Engineer: The target is a bacterial acyltransferase, possibly just one domain of it.

Target sequence: MKEIMRNIKRMIKKLLGLDKFSVEALRRRGVIIGENCSINTEYIDWGHGFLVSMGNNVTIAVNAMILTHDASTKPFLNYSKVGKVEIGNDVFIGAGAVILPGVKIGNRVVIGAGSIVSKDIPDNSVVVGNPAKIIGTLDSYLEKNRNMMRDVPIYNTYWTKKTDEEKKMMIDTLSNHKYGFDI

Starting binder sequence: SPNDTPAQRQYKRHFKKNLAELLALIAAFLKKASLKSPEDVEDIRFIAKAVGLIYAKIQREGLLD

Predicted starting complex, target first:
């Protein structure tokens, strides 16, 4: 009963447009967003959000910025630069990354945390840095990590469901490994 | 509406999906609710008011057109 009512309240907020930070709020502002997207930043250009599009299975991490507008020329030329940002399918944009106006990101792309992306990114790429540079293919990155998964801890309880005992176990087992993998 | 932009059509599609999910949740709540429970009666009043606001939004914005 309490969980059902909590879910009802969440859905009411969504339908009434009272959720300020959601995929539905962005669609309401004209952003084309495909299915199964997770948008964890509020820094999508509010005034020009209609210039942003993304496909399916896109994750945008905390504090990432999607910029369609650059006012650096405004004080001198009386005009701001604007450009579309187009994001394909199966894209991960890391925490604190910045996507500049006019950038097209292809399919199957990982953008490392804190990267500054000023140029188009082809399909099947991993990019990092400021300015962002391609450091390899997504296929190669995934294969390396898949191989690593054989030798490190694997945790199969979703983070909202972890018990205190499971959290303590994770702390203890990660004392022997630089990292592990979590579901 | 034939004059909707692609973004507006997408938004309405998702609105309809979310509305259907809300109605399913309300139905599940009402199946278990008791009119002898003051808390459940209060929750029913909250839901009724919210549904009224959602209906008004649908009419104002043509969200089911």
């Amino acid at each position: 009963m309490k969980e059902i009512m909590r879910n009802i309240k969440r859905m009411i907020k969504k339908l009434l447009g009272l959720d300020k930070f959601s995929v539905e709020a962005l669609r309401r502002r004209g952003v084309i967003i495909g299915e199964n997207c997770s948008i964890n930043t509020e820094y999508i250009d509010w005034g020009h959000g209609f210039l942003v599009s993304m496909g399916n299975n896109v994750t945008i991490a905390v504090n990432a910025m999607i910029l369609t507008h650059d006012a650096s020329t405004k004080p001198f030329l009386n005009y701001s630069k604007v450009g579309k940002v187009e994001i394909g399918n199966d894209v991960f944009i890391g925490a604190g990354a910045v996507i500049l106006p006019g950038v097209k990101i292809g399919n199957r792309v990982v953008i490392g945390a804190g990267s500054i992306v000023s140029k188009d990114i082809p399909d099947n790429s991993v990019v990092v840095g400021n300015p962002a540079k391609i450091i390899g293919t997504l296929d190669s990155y995934l294969e390396k990590n898949r191989n690593m998964m054989r030798d490190v801890p694997i945790y199969n309880t979703y983070w909202t469901k972890k018990t205190d005992e499971e959290k303590k176990m994770m702390i203890d087992t990660l004392s022997n490994h630089k990292y592990g993998f979590d579901i | 509406s034939p004059n909707d932009t692609p973004a507006q059509r997408q938004y309405k599609r998702h609105f309809k999906k979310n509305l259907a999910e809300l109605l399913a949740l309300i139905a599940a709540f009402l199946k278990k609710a008791s009119l002898k429970s003051p808390e459940d009666v209060e929750d029913i009043r909250f839901i009724a008011k919210a549904v009224g606001l959602i209906y008004a939004k649908i009419q104002r914005e043509g969200l089911l057109d």

Analyst: Every structure and binding outcome here is predicted, not measured.

Engineer: With the starting binder as our template, how does changing its isoleucine 54 to tyrosine alter the interaction?

Analyst: The predicted interaction is greatly diminished. Ile54, on the binder's second helix, rests against the target's Leu15 and Leu16. With tyrosine, the binder has no reliable modelled placement, which suggests there is too little room for the ring.

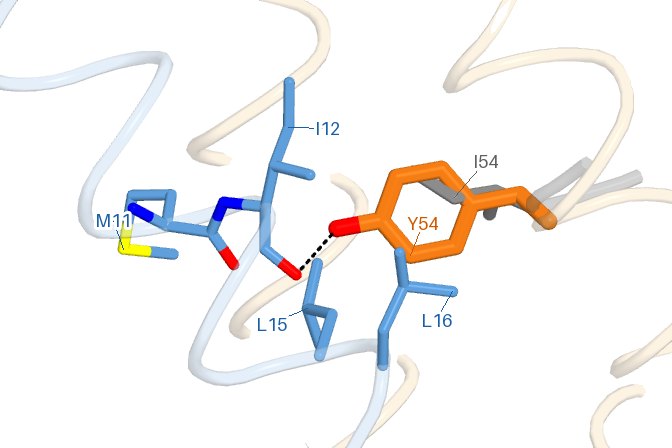
Isoleucine 54 to tyrosine near the target's Leu15 and Leu16, with the old side chain gray, the new one orange and target residues blue. Only one of the repeated predictions is pictured each time, with dashes for its possible hydrogen bonds; some don't hold up in repeat predictions, and the text doesn't count them.

Engineer: Should a variant changing histidine 14 to lysine and phenylalanine 46 to glutamate bind worse than the template?

Analyst: Yes, it should. His14, on the first helix, hydrogen bonds to the target's Arg27 and Glu35, whereas lysine only grazes the target's Glu24. Phe46, on the second, covers the target's Met5, Lys9 and Ile12, a largely greasy surface that glutamate hardly reaches. Nearby binder residues lose contacts too, and either change could be responsible.

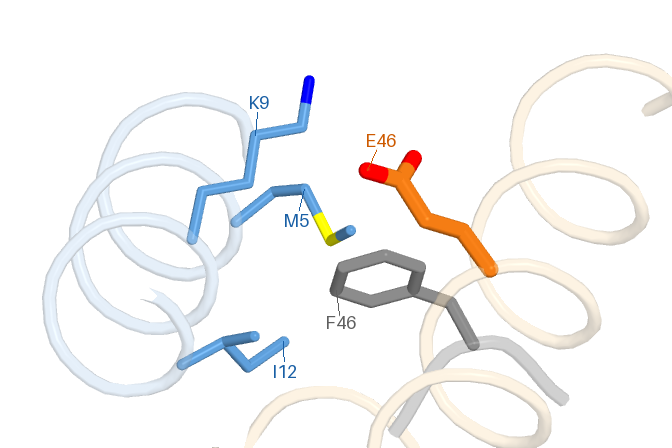
Phenylalanine 46 to glutamate, with the target's Met5, Lys9 and Ile12.

Engineer: Does changing leucine 22 to isoleucine and leucine 25 to glutamate improve binding?

Analyst: No, predicted binding declines. Leu22, in the first helix, meets the target's Ile8, Met11, Ile12 and Leu15, and isoleucine loses Ile8. Glutamate at 25 trades the target's Asn7 for Met11 and sets a charge against Ile8. Together they probably loosen the hydrophobic packing.

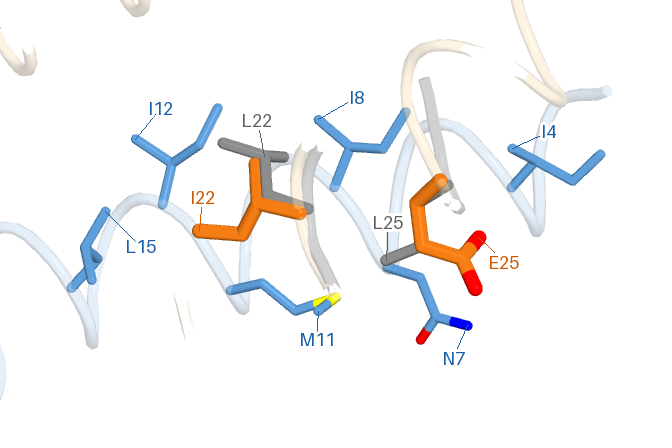
Leucine 22 to isoleucine and leucine 25 to glutamate, with the target's Asn7, Ile8, Met11, Ile12 and Leu15.

Engineer: Is it correct that changing asparagine 18 to aspartate and leucine 22 to phenylalanine outperforms the template?

Analyst: No, predicted performance is on par. Phenylalanine keeps the same target partners as leucine. Aspartate retains Asn18's contacts with the target's Met11 and Leu15 and adds a salt bridge to Lys14, but sits near the target's negatively charged Glu24. Attraction and repulsion may cancel.

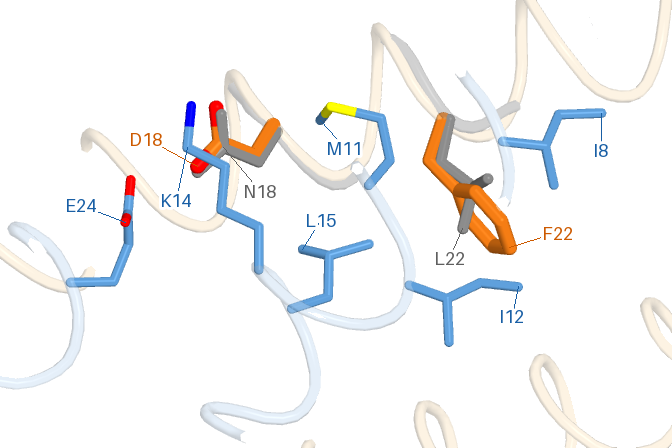
Asparagine 18 to aspartate and leucine 22 to phenylalanine, with the target's Met11, Lys14, Leu15 and Glu24.

Engineer: What does lysine 57 to isoleucine do to the interaction?

Analyst: It leaves the predicted interaction about the same. Lys57, on the second helix, lies against the target's Leu15 and Leu16, and isoleucine keeps only Leu16. A new salt bridge between the binder's Glu61 and the target's Arg28 may compensate. The template is still the starting binder.

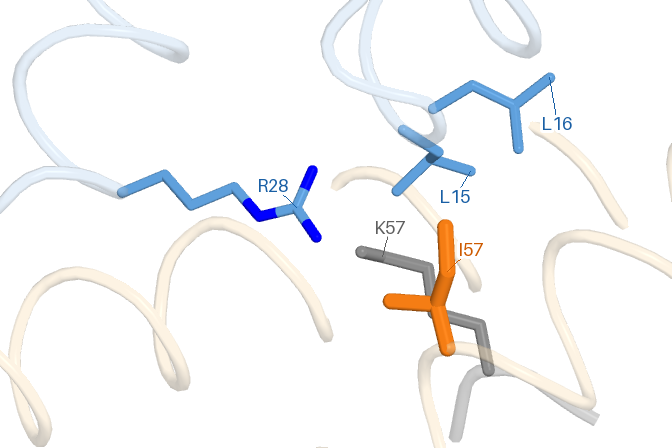
Lysine 57 to isoleucine, with the target's Leu15, Leu16 and Arg28.

Engineer: Should glutamine 10 to asparagine with aspartate 43 to asparagine bind worse?

Analyst: No, it should bind better, and this variant becomes the template. The shorter Asn10 keeps the hydrogen bond to the target's Ile33 backbone while shifting its packing from Arg27 to Ile32. Asn43 touches the target's Met5 as aspartate does, but without a charge. The binder's Lys17 also gains a salt bridge to the target's Glu35, and its Asn18 a hydrogen bond to Glu24. Neither change can take the credit alone.

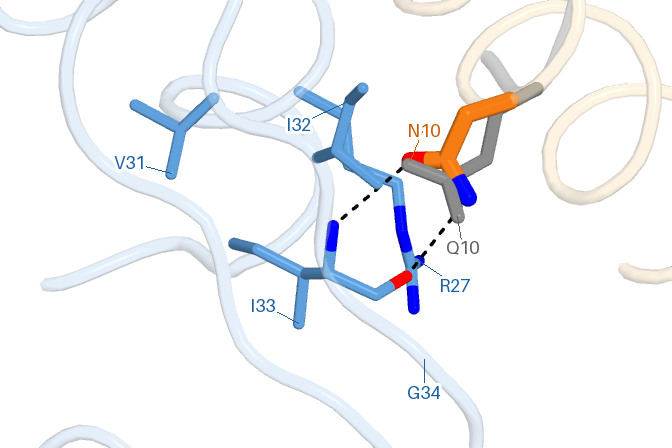
Glutamine 10 to asparagine, with the target's Arg27, Ile32 and Ile33.

Engineer: Is binding improved by alanine 7 to threonine and isoleucine 26 to tryptophan?

Analyst: No, it is predicted to decline. Ala7, early in the first helix, sits against Gly30 in a target loop, and threonine adds a hydrogen bond to that backbone. Tryptophan, though, makes only slight contact with the target's Ile8, where Ile26 packs properly. That loss may outweigh the new bond, or threonine may itself fit poorly.

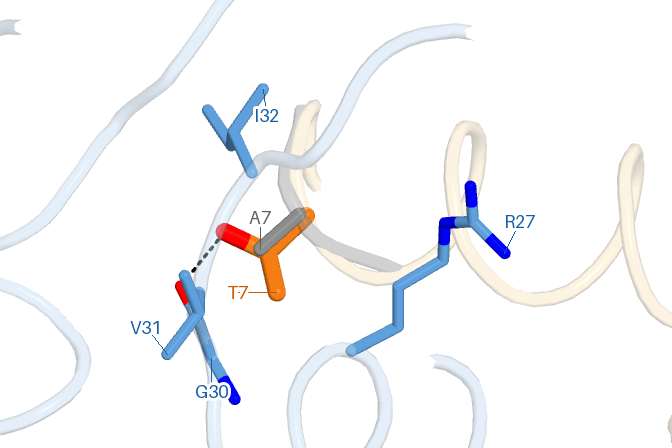
Alanine 7 to threonine, with the target's Arg27, Gly30 and Ile32.

Engineer: Does alanine 7 to glutamate with leucine 19 to phenylalanine outperform the template?

Analyst: It underperforms in the prediction. Glutamate touches the target's Ile32 as well as Gly30, while position 19 stays on the target's Leu15. No lost contact explains the drop, though holding a charge against those uncharged residues could be costly.

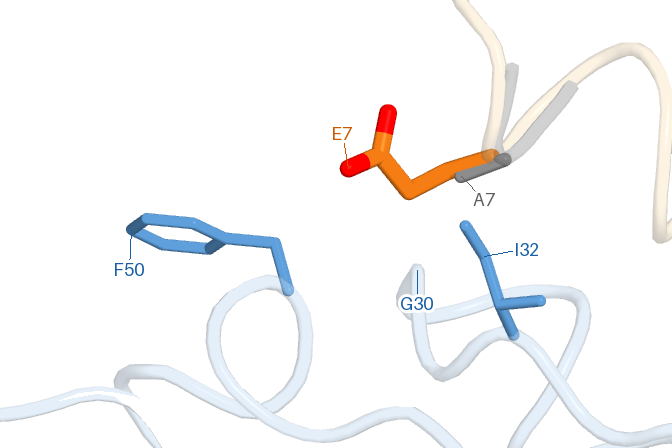
Alanine 7 to glutamate, with the target's Gly30, Ile32 and Phe50.

Engineer: How do alanine 7 to asparagine and aspartate 40 to arginine affect the interaction?

Analyst: The predicted interaction is diminished. Asn7 hydrogen bonds to the target's Gly30 backbone and reaches Ile32, while position 40, on the second helix, only brushes the target's Met1 either way. Elsewhere, the binder's Glu61 loses a salt bridge to the target's Arg28. The cause is uncertain, but extra contacts at position 7 again bring no overall gain.

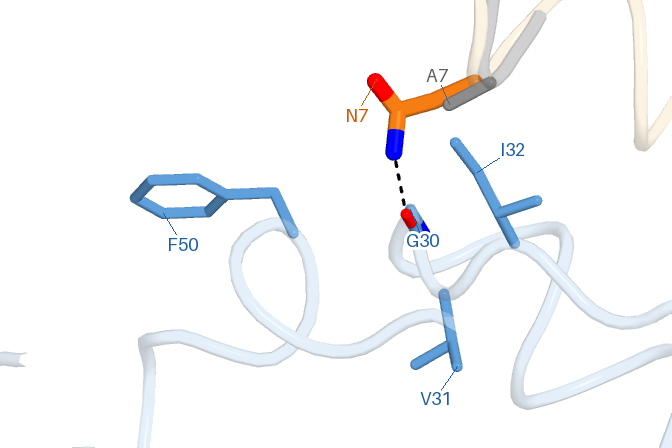
Alanine 7 to asparagine, with the target's Gly30, Val31, Ile32 and Phe50.

Engineer: Should leucine 19 to phenylalanine on its own bind worse?

Analyst: No, it should bind about the same. Both hydrophobic side chains lean on the target's Leu15. This points to Glu7 as the likelier liability in the earlier variant that pairs it with Phe19.

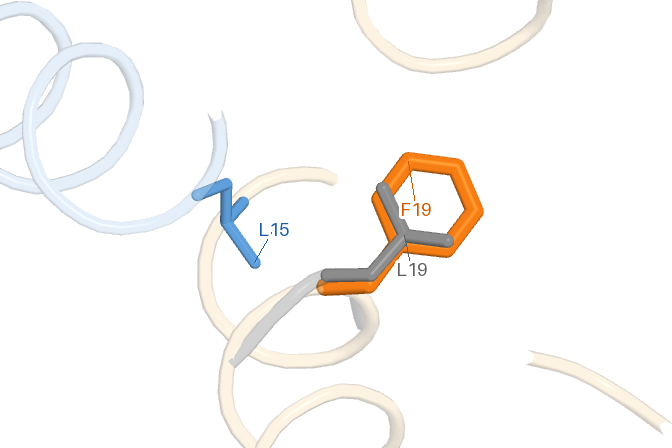
Leucine 19 to phenylalanine, with the target's Leu15.

Engineer: Does leucine 53 to phenylalanine improve binding?

Analyst: No, predicted binding is on a par. This second-helix position touches only the target's Leu16 with either residue, so the ring finds no new partner. The template keeps its leucines at 19 and 53.

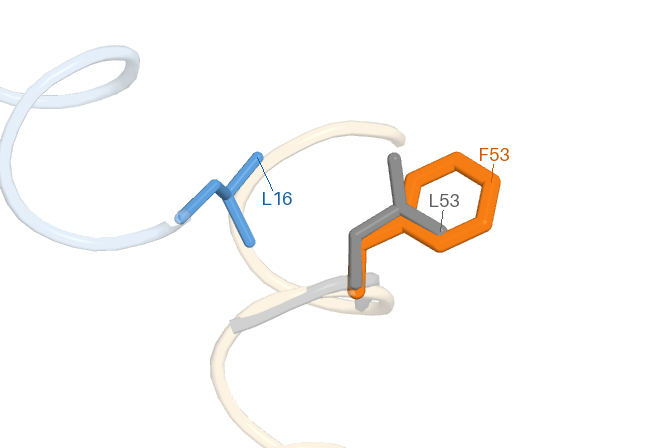
Leucine 53 to phenylalanine, with the target's Leu16.

Engineer: Is it correct that isoleucine 54 to alanine outperforms the template?

Analyst: Yes, it is predicted to, and Ala54 joins the template. Alanine scarcely touches the target's Leu15 and Leu16, on which isoleucine packs, so added contact is not the reason. Given tyrosine's large predicted loss here, I infer that the spot is crowded and a small residue lets the helices settle against the target.

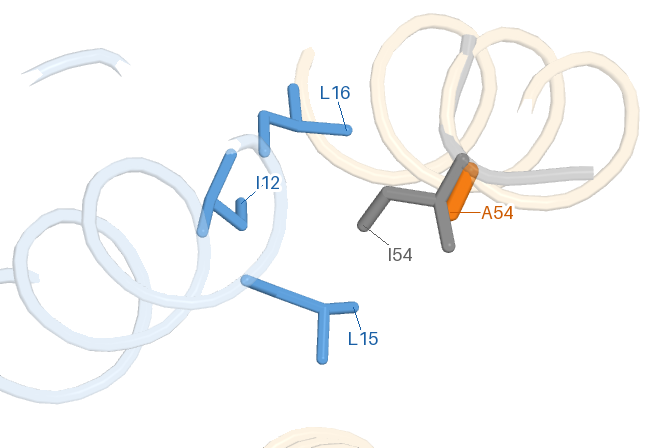
Isoleucine 54 to alanine, with the target's Ile12, Leu15 and Leu16.

Engineer: What effect does glutamate 21 to leucine have?

Analyst: The predicted interaction is essentially unaltered, so Glu21 stays. Both residues touch the target's Met11 from the first helix. Glutamate's carbon stem may already provide what that methionine needs.

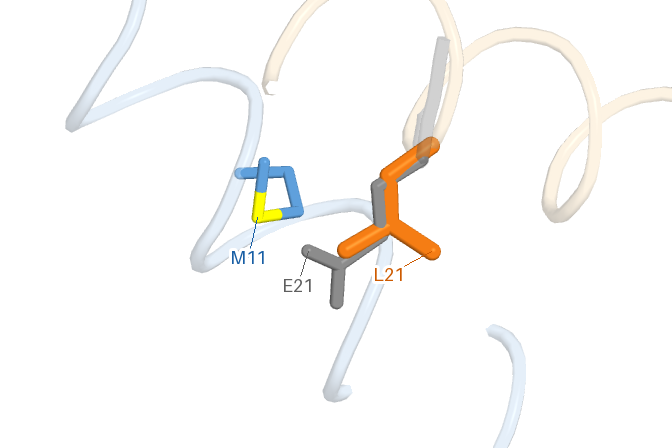
Glutamate 21 to leucine, with the target's Met11.

Engineer: Should asparagine 10 to glutamate with histidine 14 to lysine bind worse?

Analyst: Yes, it should bind far worse. In the template, Asn10 bonds to the target's Ile33 backbone, and His14 bonds to Arg27 and packs against Glu35. Neither replacement holds a stable contact, and the binder's Ala7, Tyr11 and Arg13 lose interactions too. Glutamate cannot donate a hydrogen bond as an amide can, and lysine may be repelled by the target's Arg27. Both variants with Lys14 lose ground, though neither isolates it.

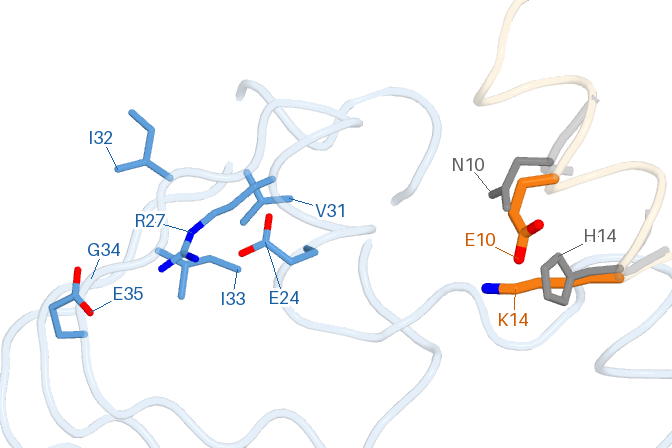
Asparagine 10 to glutamate and histidine 14 to lysine, with the target's Arg27, Ile32, Ile33 and Glu35.

Engineer: Is binding improved by tyrosine 11 to glutamine?

Analyst: No, predicted binding falls sharply. Tyr11, on the first helix, lies against the target's Arg27 and Arg28, while glutamine retains only Arg28. Aromatic faces pair well with arginine, so the ring is probably an important anchor.

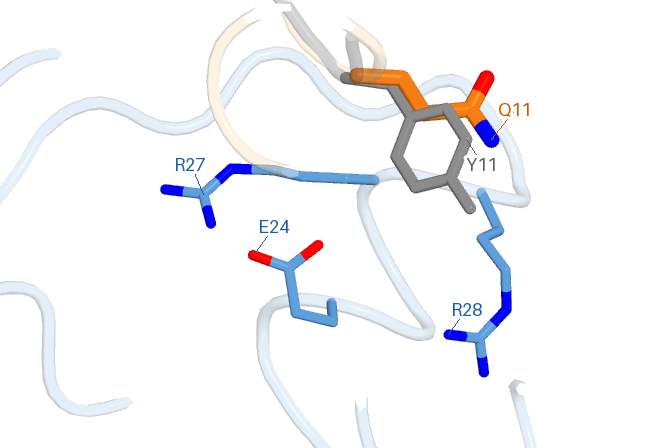
Tyrosine 11 to glutamine, with the target's Glu24, Arg27 and Arg28.

Engineer: Does arginine 13 to tyrosine with leucine 22 to phenylalanine outperform the template?

Analyst: Yes, by a wide predicted margin, and both changes are kept. Tyr13 replaces arginine's salt bridge to the target's Glu35 with a hydrogen bond. Phe22 reaches the target's Ile8, Met11, Ile12 and Leu15, whereas leucine in this template misses Leu15. The binder's His14 also gains a hydrogen bond to the target's Ile33 backbone. Since Phe22 brings no gain alongside Asp18 earlier, the benefit may come from Tyr13, the combination, or the new surroundings, including Ala54.

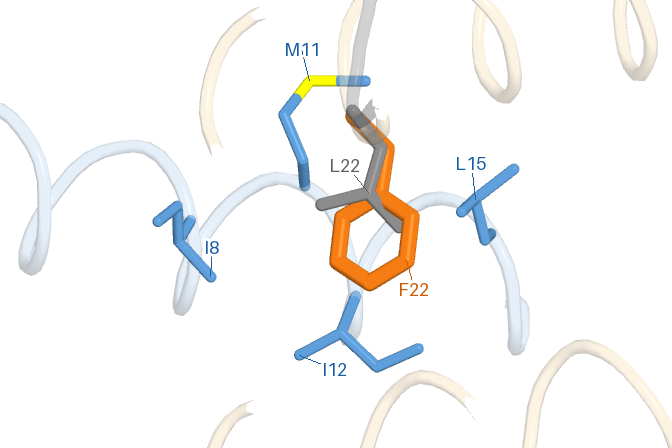
Leucine 22 to phenylalanine, with the target's Ile8, Met11, Ile12 and Leu15.

Engineer: Which design comes out best overall?

Analyst: That last variant, which carries Asn10, Tyr13, Phe22, Asn43 and Ala54. It has a confidently modelled interface and is predicted to bind far better than the starting binder.

Final binder sequence: SPNDTPAQRNYKYHFKKNLAEFLALIAAFLKKASLKSPEDVENIRFIAKAVGLAYAKIQREGLLD

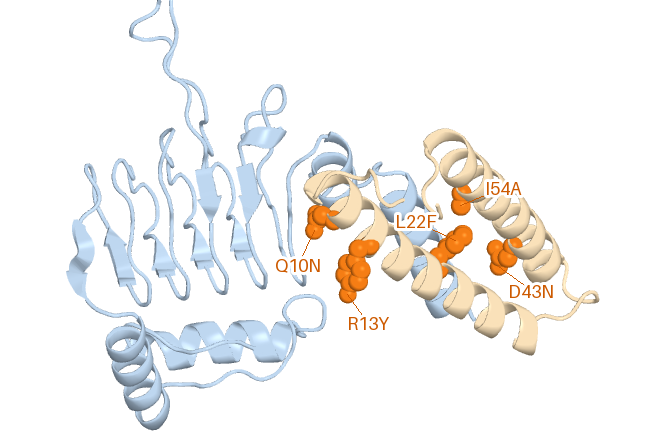
The whole final complex, with the target pale blue, the binder pale orange and side chains that differ from the start as orange spheres.

Engineer: What does this target want from a binder?

Analyst: The predictions favor hydrophobic cover for the target's first helix, from Met5 to Leu16. The binder supplies it with Phe22, Leu25, Ile26, Phe29, Phe46 and Ile47, while position 54 does best small. Single hydrophobic swaps at 19, 21, 53 and 57 make little predicted difference.

Around the target's Arg27 to Glu35, the predictions favor an aromatic ring at binder position 11 and hydrogen-bonding side chains close by: Asn10 and His14 for the target's Ile33 backbone, and Tyr13 for its Glu35.

They argue most directly against a bulky ring at 54 or losing the ring at 11. More tentatively, because these changes come in pairs, they disfavor enlarging the binder's Ala7, lysine at 14, tryptophan at 26, and glutamate at 10, 25 or 46.